The target is an Sm domain-containing protein from Agaricomycetes.

Target sequence: MDSTAHVAPEEAFEFLKSTLRLTYRITIQDGRIFLGNFACIDKQKNMILSNTYEYRANEPKGRYVGLIMIPWRWVVKAEVQSVI

Starting nanobody, numbered sequentially along its chain: QVKLQESGGGLVQPGGSLRLSCASSVPISRYKSMGWYRQAPGKQRELVAGISRDGKIKYADSVKGRFTISRDDAKNTVFLQMNSLTTEDTAVYYCNADVDVEDMGISYWGQGTQVTVSS

Structure prediction before any mutation:
């Protein structure tokens, strides 16, 4: 589903900030998946995840990687379950 | 904070109808798009219907002509009208909203509402 409309930069960051402390499932450019808690975002637009597990294709289970930094430009897909 | 709450699921006989609602805690005009996905046991989650901010609509082939997605910006709600239901439509239905933060996409998912079609 495509749209040409833009959200103002300040408004878009409020969406991101609203997910602080939530668990993200992040897929990056090389296909790896990171499942971790969104701890913060820095001024260089790196997402910092804590308590993070890394999953690779054909791996039987994830690998604990702890605190990691993911440049958001590497993110192919970011998913979060909303709070009720 | 973004909250998506589905309602309207339940048990219905084949040929029946249900109307799902997804209420958003923020104005739905702020999302790039919203939609409905479904997941049956043992199957992958699949798109059912989507509606973009500018009003473009897309349906899965399996539901065209039977399902209608709509939005009510004043109520911050997206609806899925499901008619002529069959047992093949049995699944958990999830509300989804997509937003872009510059060039990064974030997908928000609701908790899901069960739809069961059985005789």
């Amino acid at each position: 589903m495509d749209s040409t409309a833009h959200v103002a930069p300040e408004e878009a960051f409020e969406f991101l900030k609203s997910t602080l402390r939530l668990t993200y499932r992040i897929t990056i450019q090389d296909g790896r998946i990171f499942l971790g808690n969104f701890a913060c975002i820095d001024k260089q637009k790196n997402m910092i995840l804590s308590n993070t597990y890394e999953y690779r294709a054909n791996e039987p289970k994830g690998r604990y990687v702890g605190l990691i930094m993911i440049p958001w430009r590497w993110v192919v897909k970011a998913e979060v379950q909303s709070v009720i | 904070q973004v909250k998506l709450q589905e309602s309207g699921g339940g048990l219905v006989q084949p040929g029946g109808s249900l109307r799902l609602s997804c209420a958003s805690s923020v104005p739905i005009s702020r999302y790039k798009s919203m939609g409905w996905y479904r997941q049956a046991p043992g199957k992958q989650r699949e798109l059912v219907a989507g509606i973009s901010r500018d009003g473009k609509i897309k349906y899965a082939d399996s539901v065209k002509g039977r399902f209608t997605i709509s939005r009510d910006d004043a109520k911050n709600t997206v609806f899925l009208q499901m008619n002529s239901l069959t047992t093949e439509d049995t699944a958990v239905y999830y509300c989804n909203a997509d937003v872009d933060v510059e060039d990064m996409g974030i997908s928000y998912w609701g908790q899901g509402t069960q739809v069961t079609v059985s005789s």

All structures and outcomes here were computed, so every gain or loss in binding is a prediction rather than a measurement.

The first step, E102D in the binder's CDR3, left computed binding about where it had been. Glu102 had formed a salt bridge with target Lys45 and rested against target Trp72, and the shorter aspartate did both as well. Either acid apparently served, and the starting design remained the baseline, the best design so far.

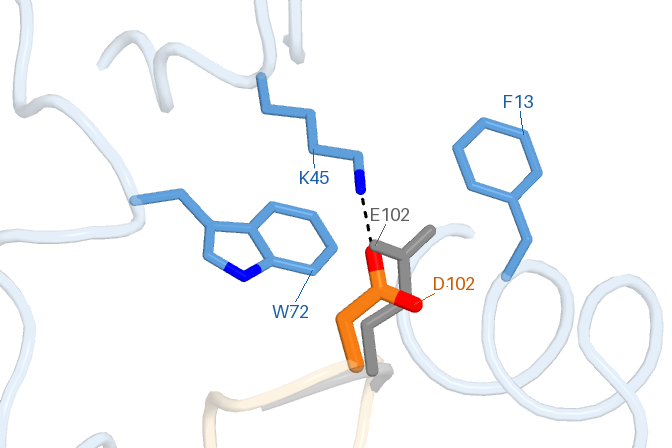
E102D beside target Phe13, Lys45 and Trp72, with the old side chain in gray, the new one in orange and the target's residues in blue. Dashes in these pictures mark polar contacts in a single prediction; the text follows the consensus of the predictions, so the two can differ.

With G50F/D54E/D103Y, computed binding went down. Gly50 and Asp54 in CDR2 had only brushed the target's N-terminus, and Asp103 in CDR3 had grazed target Trp72. The variant could not be placed on the target with confidence, so there were no reliable new contacts to explain the loss or single out a swap. All three were dropped.

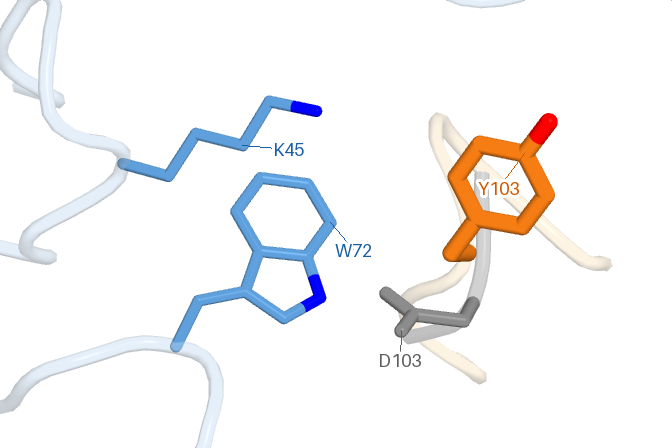
D103Y with target Lys45 and Trp72.

V26T/I51A made no appreciable difference to predicted binding. In CDR1, Val26 had leaned on target Phe15, whereas the similarly sized but more polar threonine hardly reached it. Position 51 in CDR2 had no consistent contact with the target as either residue. The valine's contact seemed dispensable, and the baseline stood.

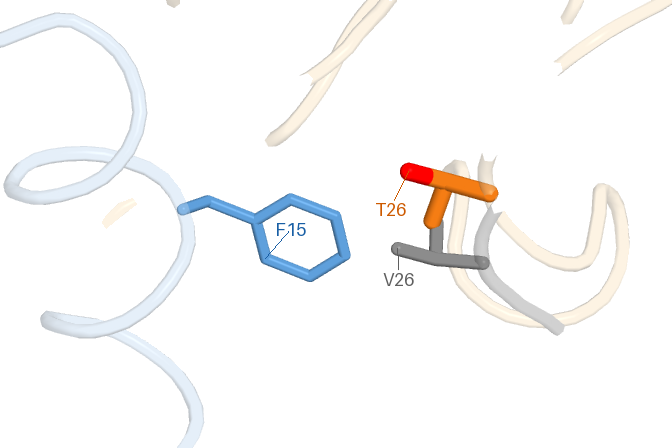
V26T next to target Phe15.

The CDR3 swaps V99I/V101I/M104N also came out level in computed binding and were not kept. Ile99 met target Phe15 as the valine had. Ile101 extended from target Ala12 to Phe15, Leu16 and Trp72, adding a backbone hydrogen bond to Trp72. Asn104 still touched Trp72, but traded methionine's nonpolar contacts with target Met47 and Val75 for a hydrogen bond to the Val75 backbone. Gains and losses may have cancelled.

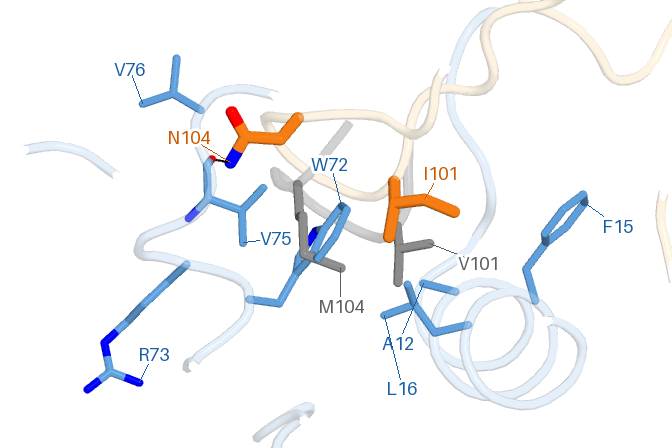
V101I and M104N among target Ala12, Phe15, Leu16, Trp72 and Val75.

E102W/Y108F, both in CDR3, brought a large predicted gain and became the baseline. Position 102 gave up its salt bridge, but the tryptophan settled among target Pro9, Ala12, Phe13, Leu16, Ile41, Lys45 and Trp72, and hydrogen-bonded to the Pro9 backbone. This largely nonpolar pocket plausibly suited a broad ring better than a carboxylate. Phe108 kept the tyrosine's contacts with target Thr19 and Val80 and added Phe15. This step alone could not divide the credit between the swaps.

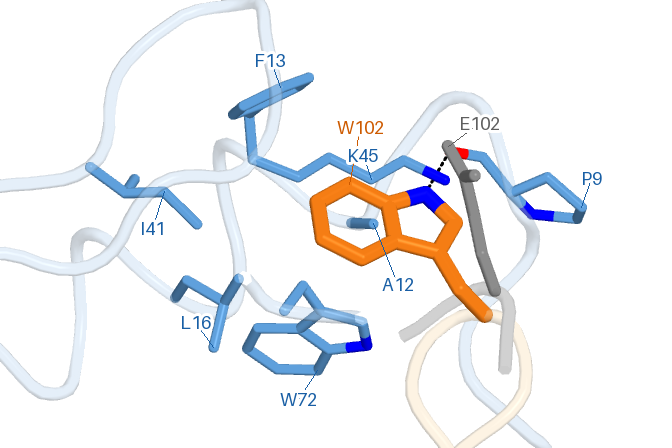
E102W surrounded by target Pro9, Ala12, Phe13, Leu16, Ile41, Lys45 and Trp72.

Computed binding held steady under V99I/W102F, so the baseline was unchanged. Ile99 again lay against target Phe15. Phe102 occupied most of the tryptophan's pocket, though it lacked the contact with target Ile41 and the hydrogen bond to Pro9. An aromatic ring therefore seemed to matter more than that particular bond.

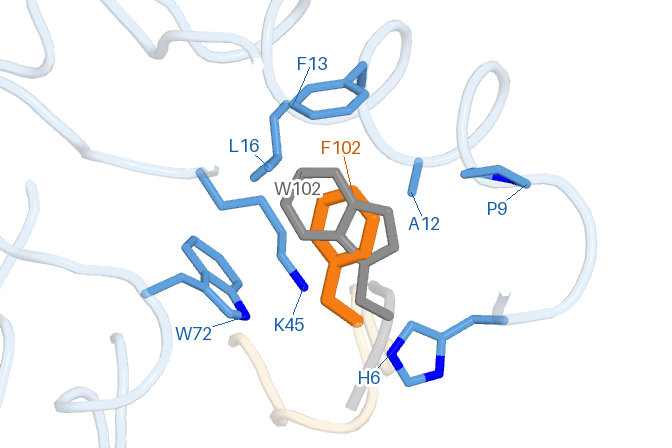
W102F with target Pro9, Ala12, Phe13, Leu16, Lys45 and Trp72.

R30Y in CDR1 gave neither a predicted gain nor a loss. Arg30 had skimmed the target's N-terminal region, including Glu11 and Phe15, and the tyrosine made firmer contact with Phe15. Binder Lys32 and Arg53 also picked up target Ala5 and Thr4. These added contacts brought no evident benefit, and arginine stayed.

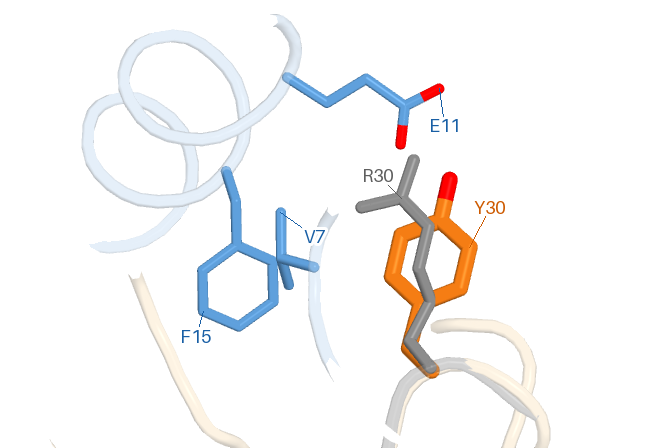
R30Y near target Val7, Glu11 and Phe15.

Computed binding went up with G105I, which was carried forward. Direct contacts did not explain the gain, since this CDR3 position only grazed target Ala78 before and after. Nearby, binder Ile106 gained contact with target Trp72, while binder Trp102 lost Pro9. Replacing flexible glycine with a β-branched residue may have steadied the loop in a useful shape.

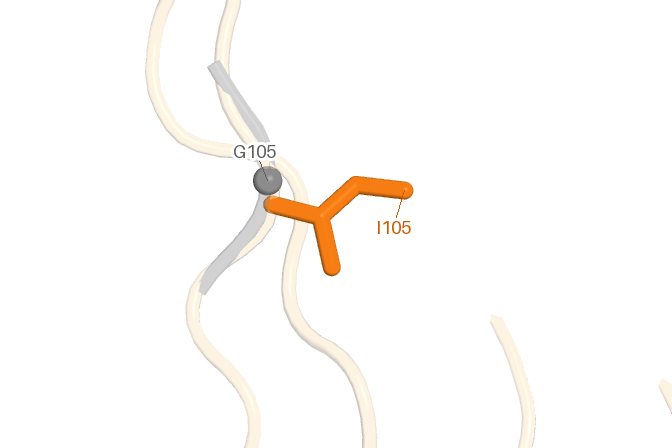
G105I, with no target residue close enough to be drawn.

D54T/F108W produced a predicted loss and was set aside. Position 54 had no lasting contact with the target as either aspartate or threonine. Trp108 kept the phenylalanine's contacts with target Phe15, Thr19 and Val80 and reached Leu22 and Ser82 too. The contacts offered no clear cause. The larger ring may have fitted less comfortably, but its effect was not separated from that of D54T.

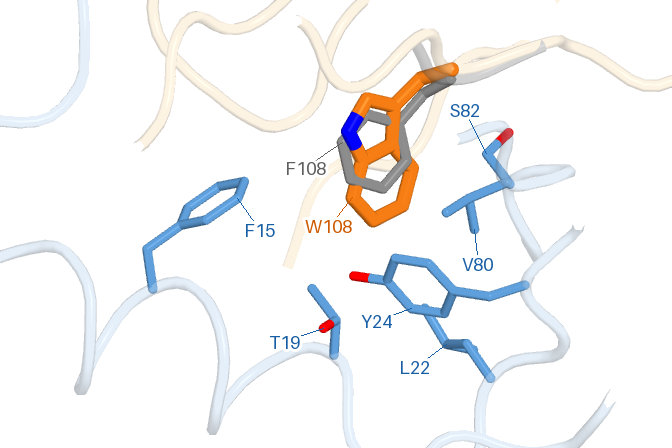
F108W among target Phe15, Thr19, Leu22, Val80 and Ser82.

After I106Y/F108V, computed binding fell steeply, and both swaps were discarded. Ile106 in CDR3 had nestled against target Tyr24, Trp72 and Ala78. The tyrosine lay instead against Phe15, Leu16, Tyr24 and Val80, with a hydrogen bond to Tyr24. Val108 lost target Phe15 and Thr19 and scarcely reached Val80. Moving the ring from position 108 to 106 apparently failed to reproduce the original fit between the target's helix and strands.

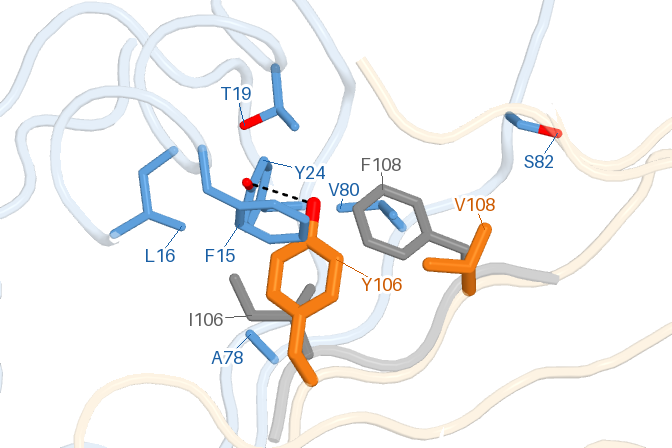
I106Y and F108V with target Phe15, Leu16, Thr19, Tyr24, Ala78 and Val80.

The single swap I106A caused a large predicted loss and was rejected. Alanine gave up the isoleucine's contacts with target Tyr24 and Trp72 and kept only a glancing one with Ala78. With nothing else swapped, the loss belonged to position 106, where a methyl group probably left hydrophobic space unfilled.

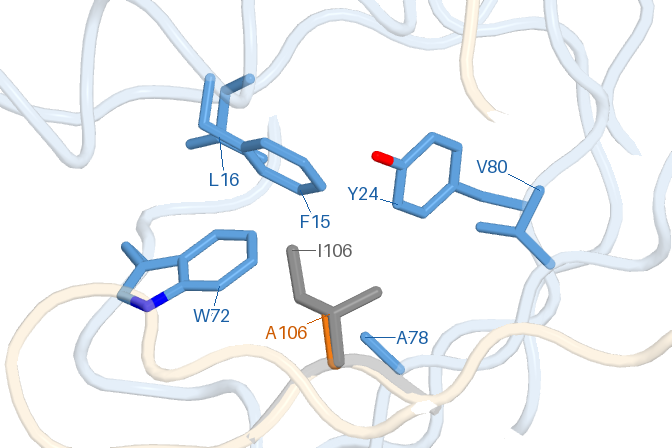
I106A facing target Tyr24, Trp72 and Ala78.

V99I/V101F/S107F sent computed binding sharply down, leaving the baseline in place. Ile99 stayed on target Phe15. Val101 had by now been touching target Phe15, Leu16 and Trp72; phenylalanine added Ala12 but exchanged the side-chain contact with Trp72 for a backbone hydrogen bond. Phe107 preserved serine's backbone hydrogen bonds to target Ala78 and Val80 and laid its ring over the charged Lys77 and Glu79. Binder Ile106 lost target Tyr24, suggesting that the added bulk had shifted the loop.

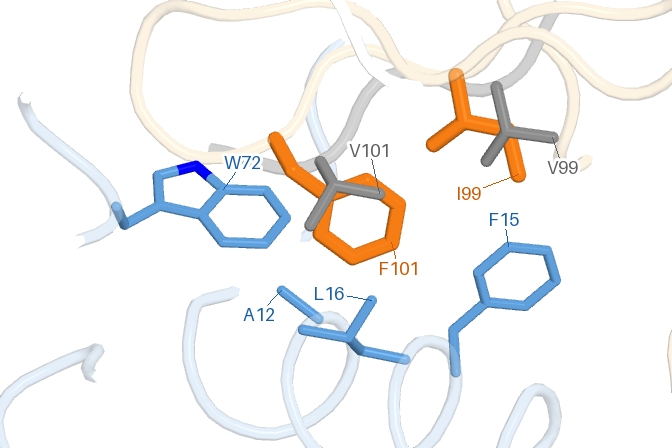
V101F and V99I against target Ala12, Phe15, Leu16 and Trp72.

A predicted loss followed W102I/S107I, and neither swap was retained. Ile102 reached only target Ala12 and Trp72, giving up Phe13, Leu16, Ile41 and Lys45. Ile107 kept the backbone pairing and added contacts with target Lys77 and Glu79, while binder Ile106 slipped off Trp72. An underfilled pocket at 102 was a likely cause, though S107I could have contributed.

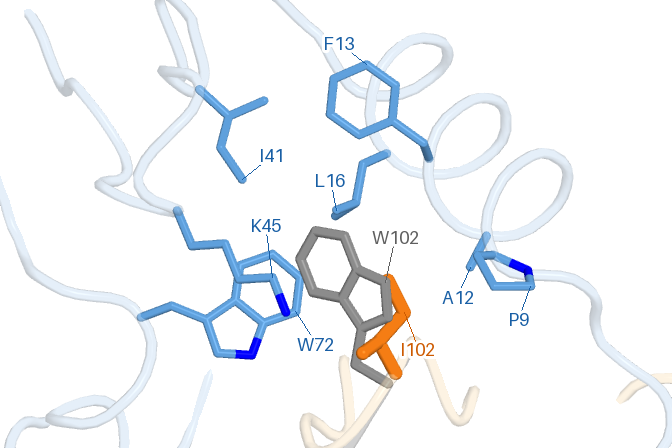
W102I with target Ala12, Phe13, Leu16, Ile41, Lys45 and Trp72.

For D54L/V101L/W102I the predicted loss was large, and the baseline stood. Position 54 remained clear of the target. Leu101 gained target Ala12 but lost Trp72, as did binder Ile106, and this time Ile102 made no stable contact at all. A new salt bridge between binder Asp103 and target Lys45 evidently could not make up for the lost hydrophobic packing.

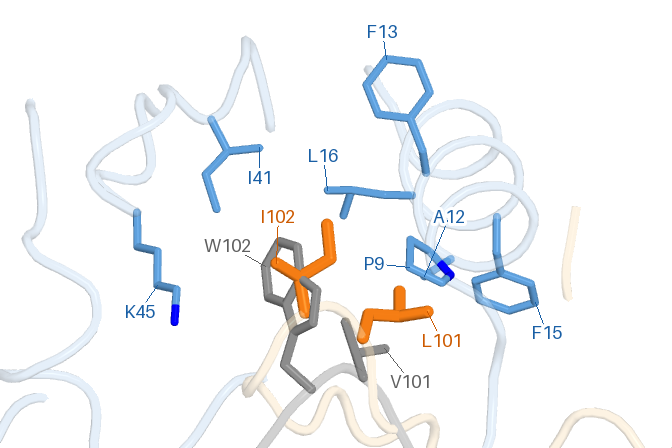
W102I and V101L near target Ala12, Phe13, Phe15, Leu16, Ile41 and Lys45.

V99I/V101I lowered computed binding and was not adopted. Ile99 held target Phe15, while Ile101 kept the valine's contacts and added target Val7, Ala12 and a backbone hydrogen bond to Trp72. The contacts did not account for the loss. Both swaps had been tolerated alongside M104N when position 102 was glutamate, so one possibility was that the loop had less room once it carried Trp102 and Ile105.

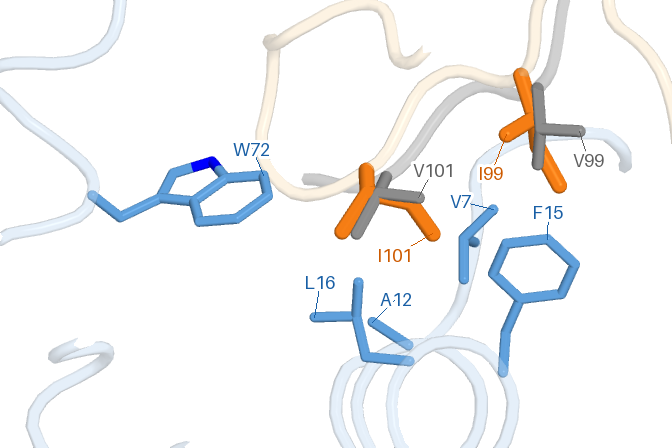
V101I and V99I with target Val7, Ala12, Phe15, Leu16 and Trp72.

Computed binding also dropped with V101L/M104W, and the pair was discarded. Leu101 again gained target Ala12 and lost Trp72. Met104 had stretched along target Trp72, Val75, Val76 and Lys77, whereas the tryptophan kept Trp72 but turned toward Leu16 and Met47. Binder Trp102 lost target Ile41 and Trp72, and binder Ile106 lost Trp72 too. The larger side chains seemed to have displaced neighbors that already fitted well.

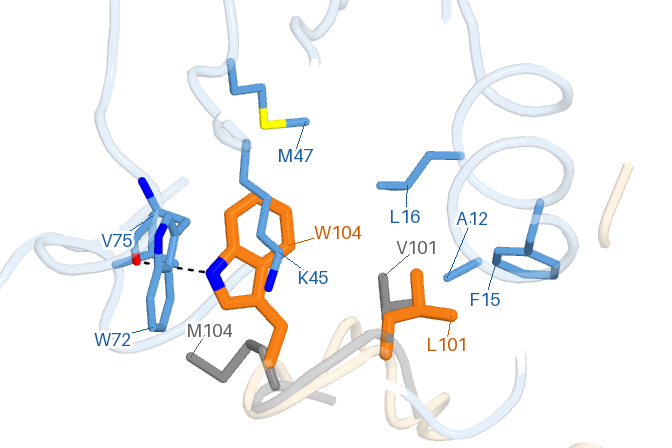
M104W and V101L among target Ala12, Phe15, Leu16, Met47, Trp72 and Val75.

Y31W/V99I/M104V yielded a predicted gain and became the baseline. In CDR1, Tyr31 had no longer been engaging the target, but tryptophan reached target Phe15, which Ile99 also touched. The compact Val104 retained target Trp72, Val75 and Lys77. Binder Val101 and Trp102 each gained a backbone hydrogen bond to Trp72, although a few contacts elsewhere were lost, including that of binder Ile106 with target Tyr24. A closer-seated loop or the new ring on Phe15 might have helped, but no swap was tested alone.

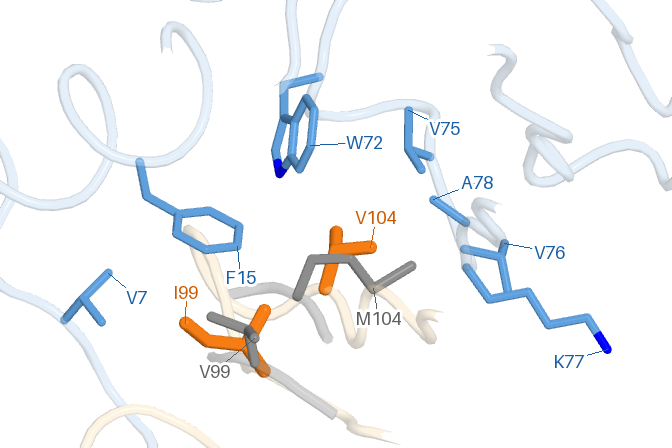
M104V and V99I with target Phe15, Trp72, Val75 and Lys77.

The reversion W102E took computed binding down, so tryptophan stayed. Glutamate touched target Ala12, Lys45 and Trp72, but lost Phe13, Leu16, Ile41 and the backbone hydrogen bond to Trp72, and it did not recover its original salt bridge. This step isolated position 102 and supported the inference that its pocket preferred a large aromatic group.

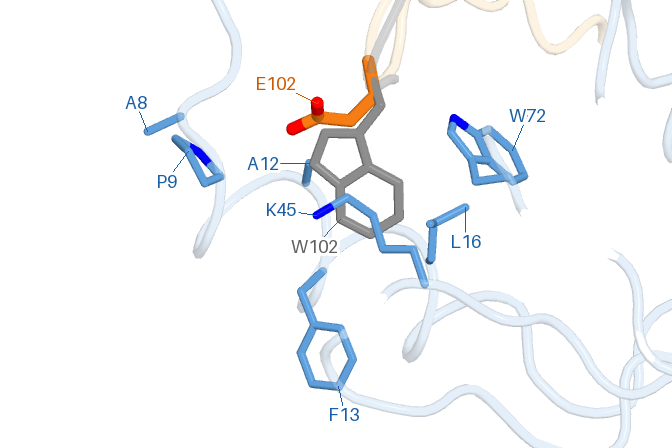
W102E beside target Ala12, Phe13, Leu16, Lys45 and Trp72.

R30F/V101L/V104N led to a large predicted loss and was not kept. Arg30 had formed a salt bridge with target Glu14 in this baseline, and phenylalanine found no steady partner. Leu101 spread onto target Val7, Ala12 and Phe15, losing side-chain contact with Trp72 but keeping the backbone bond. Asn104 lost target Lys77 and hydrogen-bonded to the Val75 backbone. Binder Ile105 also lost its backbone hydrogen bond to target Ala78, hinting at a disturbed loop, though the swaps could not be judged separately.

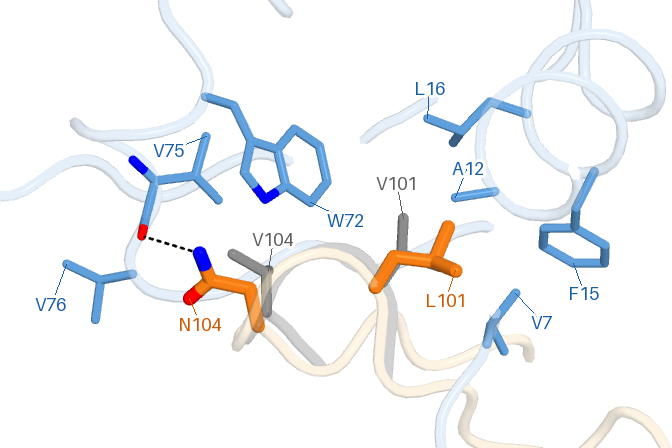
V101L and V104N with target Val7, Ala12, Phe15, Leu16, Trp72 and Val75.

The best design overall carried Y31W/V99I/E102W/M104V/G105I/Y108F. It showed a large predicted gain over the starting nanobody, and its interface was modelled with confidence.

Final sequence: QVKLQESGGGLVQPGGSLRLSCASSVPISRWKSMGWYRQAPGKQRELVAGISRDGKIKYADSVKGRFTISRDDAKNTVFLQMNSLTTEDTAVYYCNADIDVWDVIISFWGQGTQVTVSS

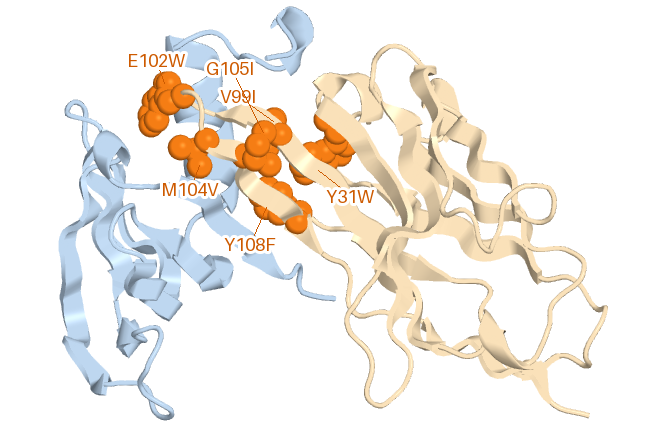
The whole final complex, with the target in pale blue, the binder in pale orange and the side chains that differ from the start as orange spheres.

Taken together, the predictions favored a binder whose CDR3 paired with a target strand while filling the hydrophobic space beside it. Binder Ile105, Ser107 and framework Trp109 made backbone hydrogen bonds along target Ala78, Val80 and Ser82. Position 102 needed an aromatic side chain, tryptophan or phenylalanine, for the pocket around target Phe13, Leu16 and Trp72. Position 106 favored isoleucine against target Trp72 and Ala78, and Phe108 suited the patch formed by target Phe15, Thr19 and Val80. These were best accompanied by compact valines at 101 and 104, isoleucine rather than glycine at 105, and Trp31 and Ile99 on target Phe15, although the swaps at 31, 99, 104 and 108 were only ever judged in combination.

The predictions argued against shrinking position 106 to alanine or putting an acid or isoleucine at 102. With less certainty, because other swaps came along, they also disfavored enlarging Val101 once Trp102 was present, tryptophan at 104, bulky hydrophobic residues at 107, and either valine or tryptophan at 108. Extra contacts often failed to raise computed binding, and the favored side chains appeared to be those that filled their own space without displacing their neighbors.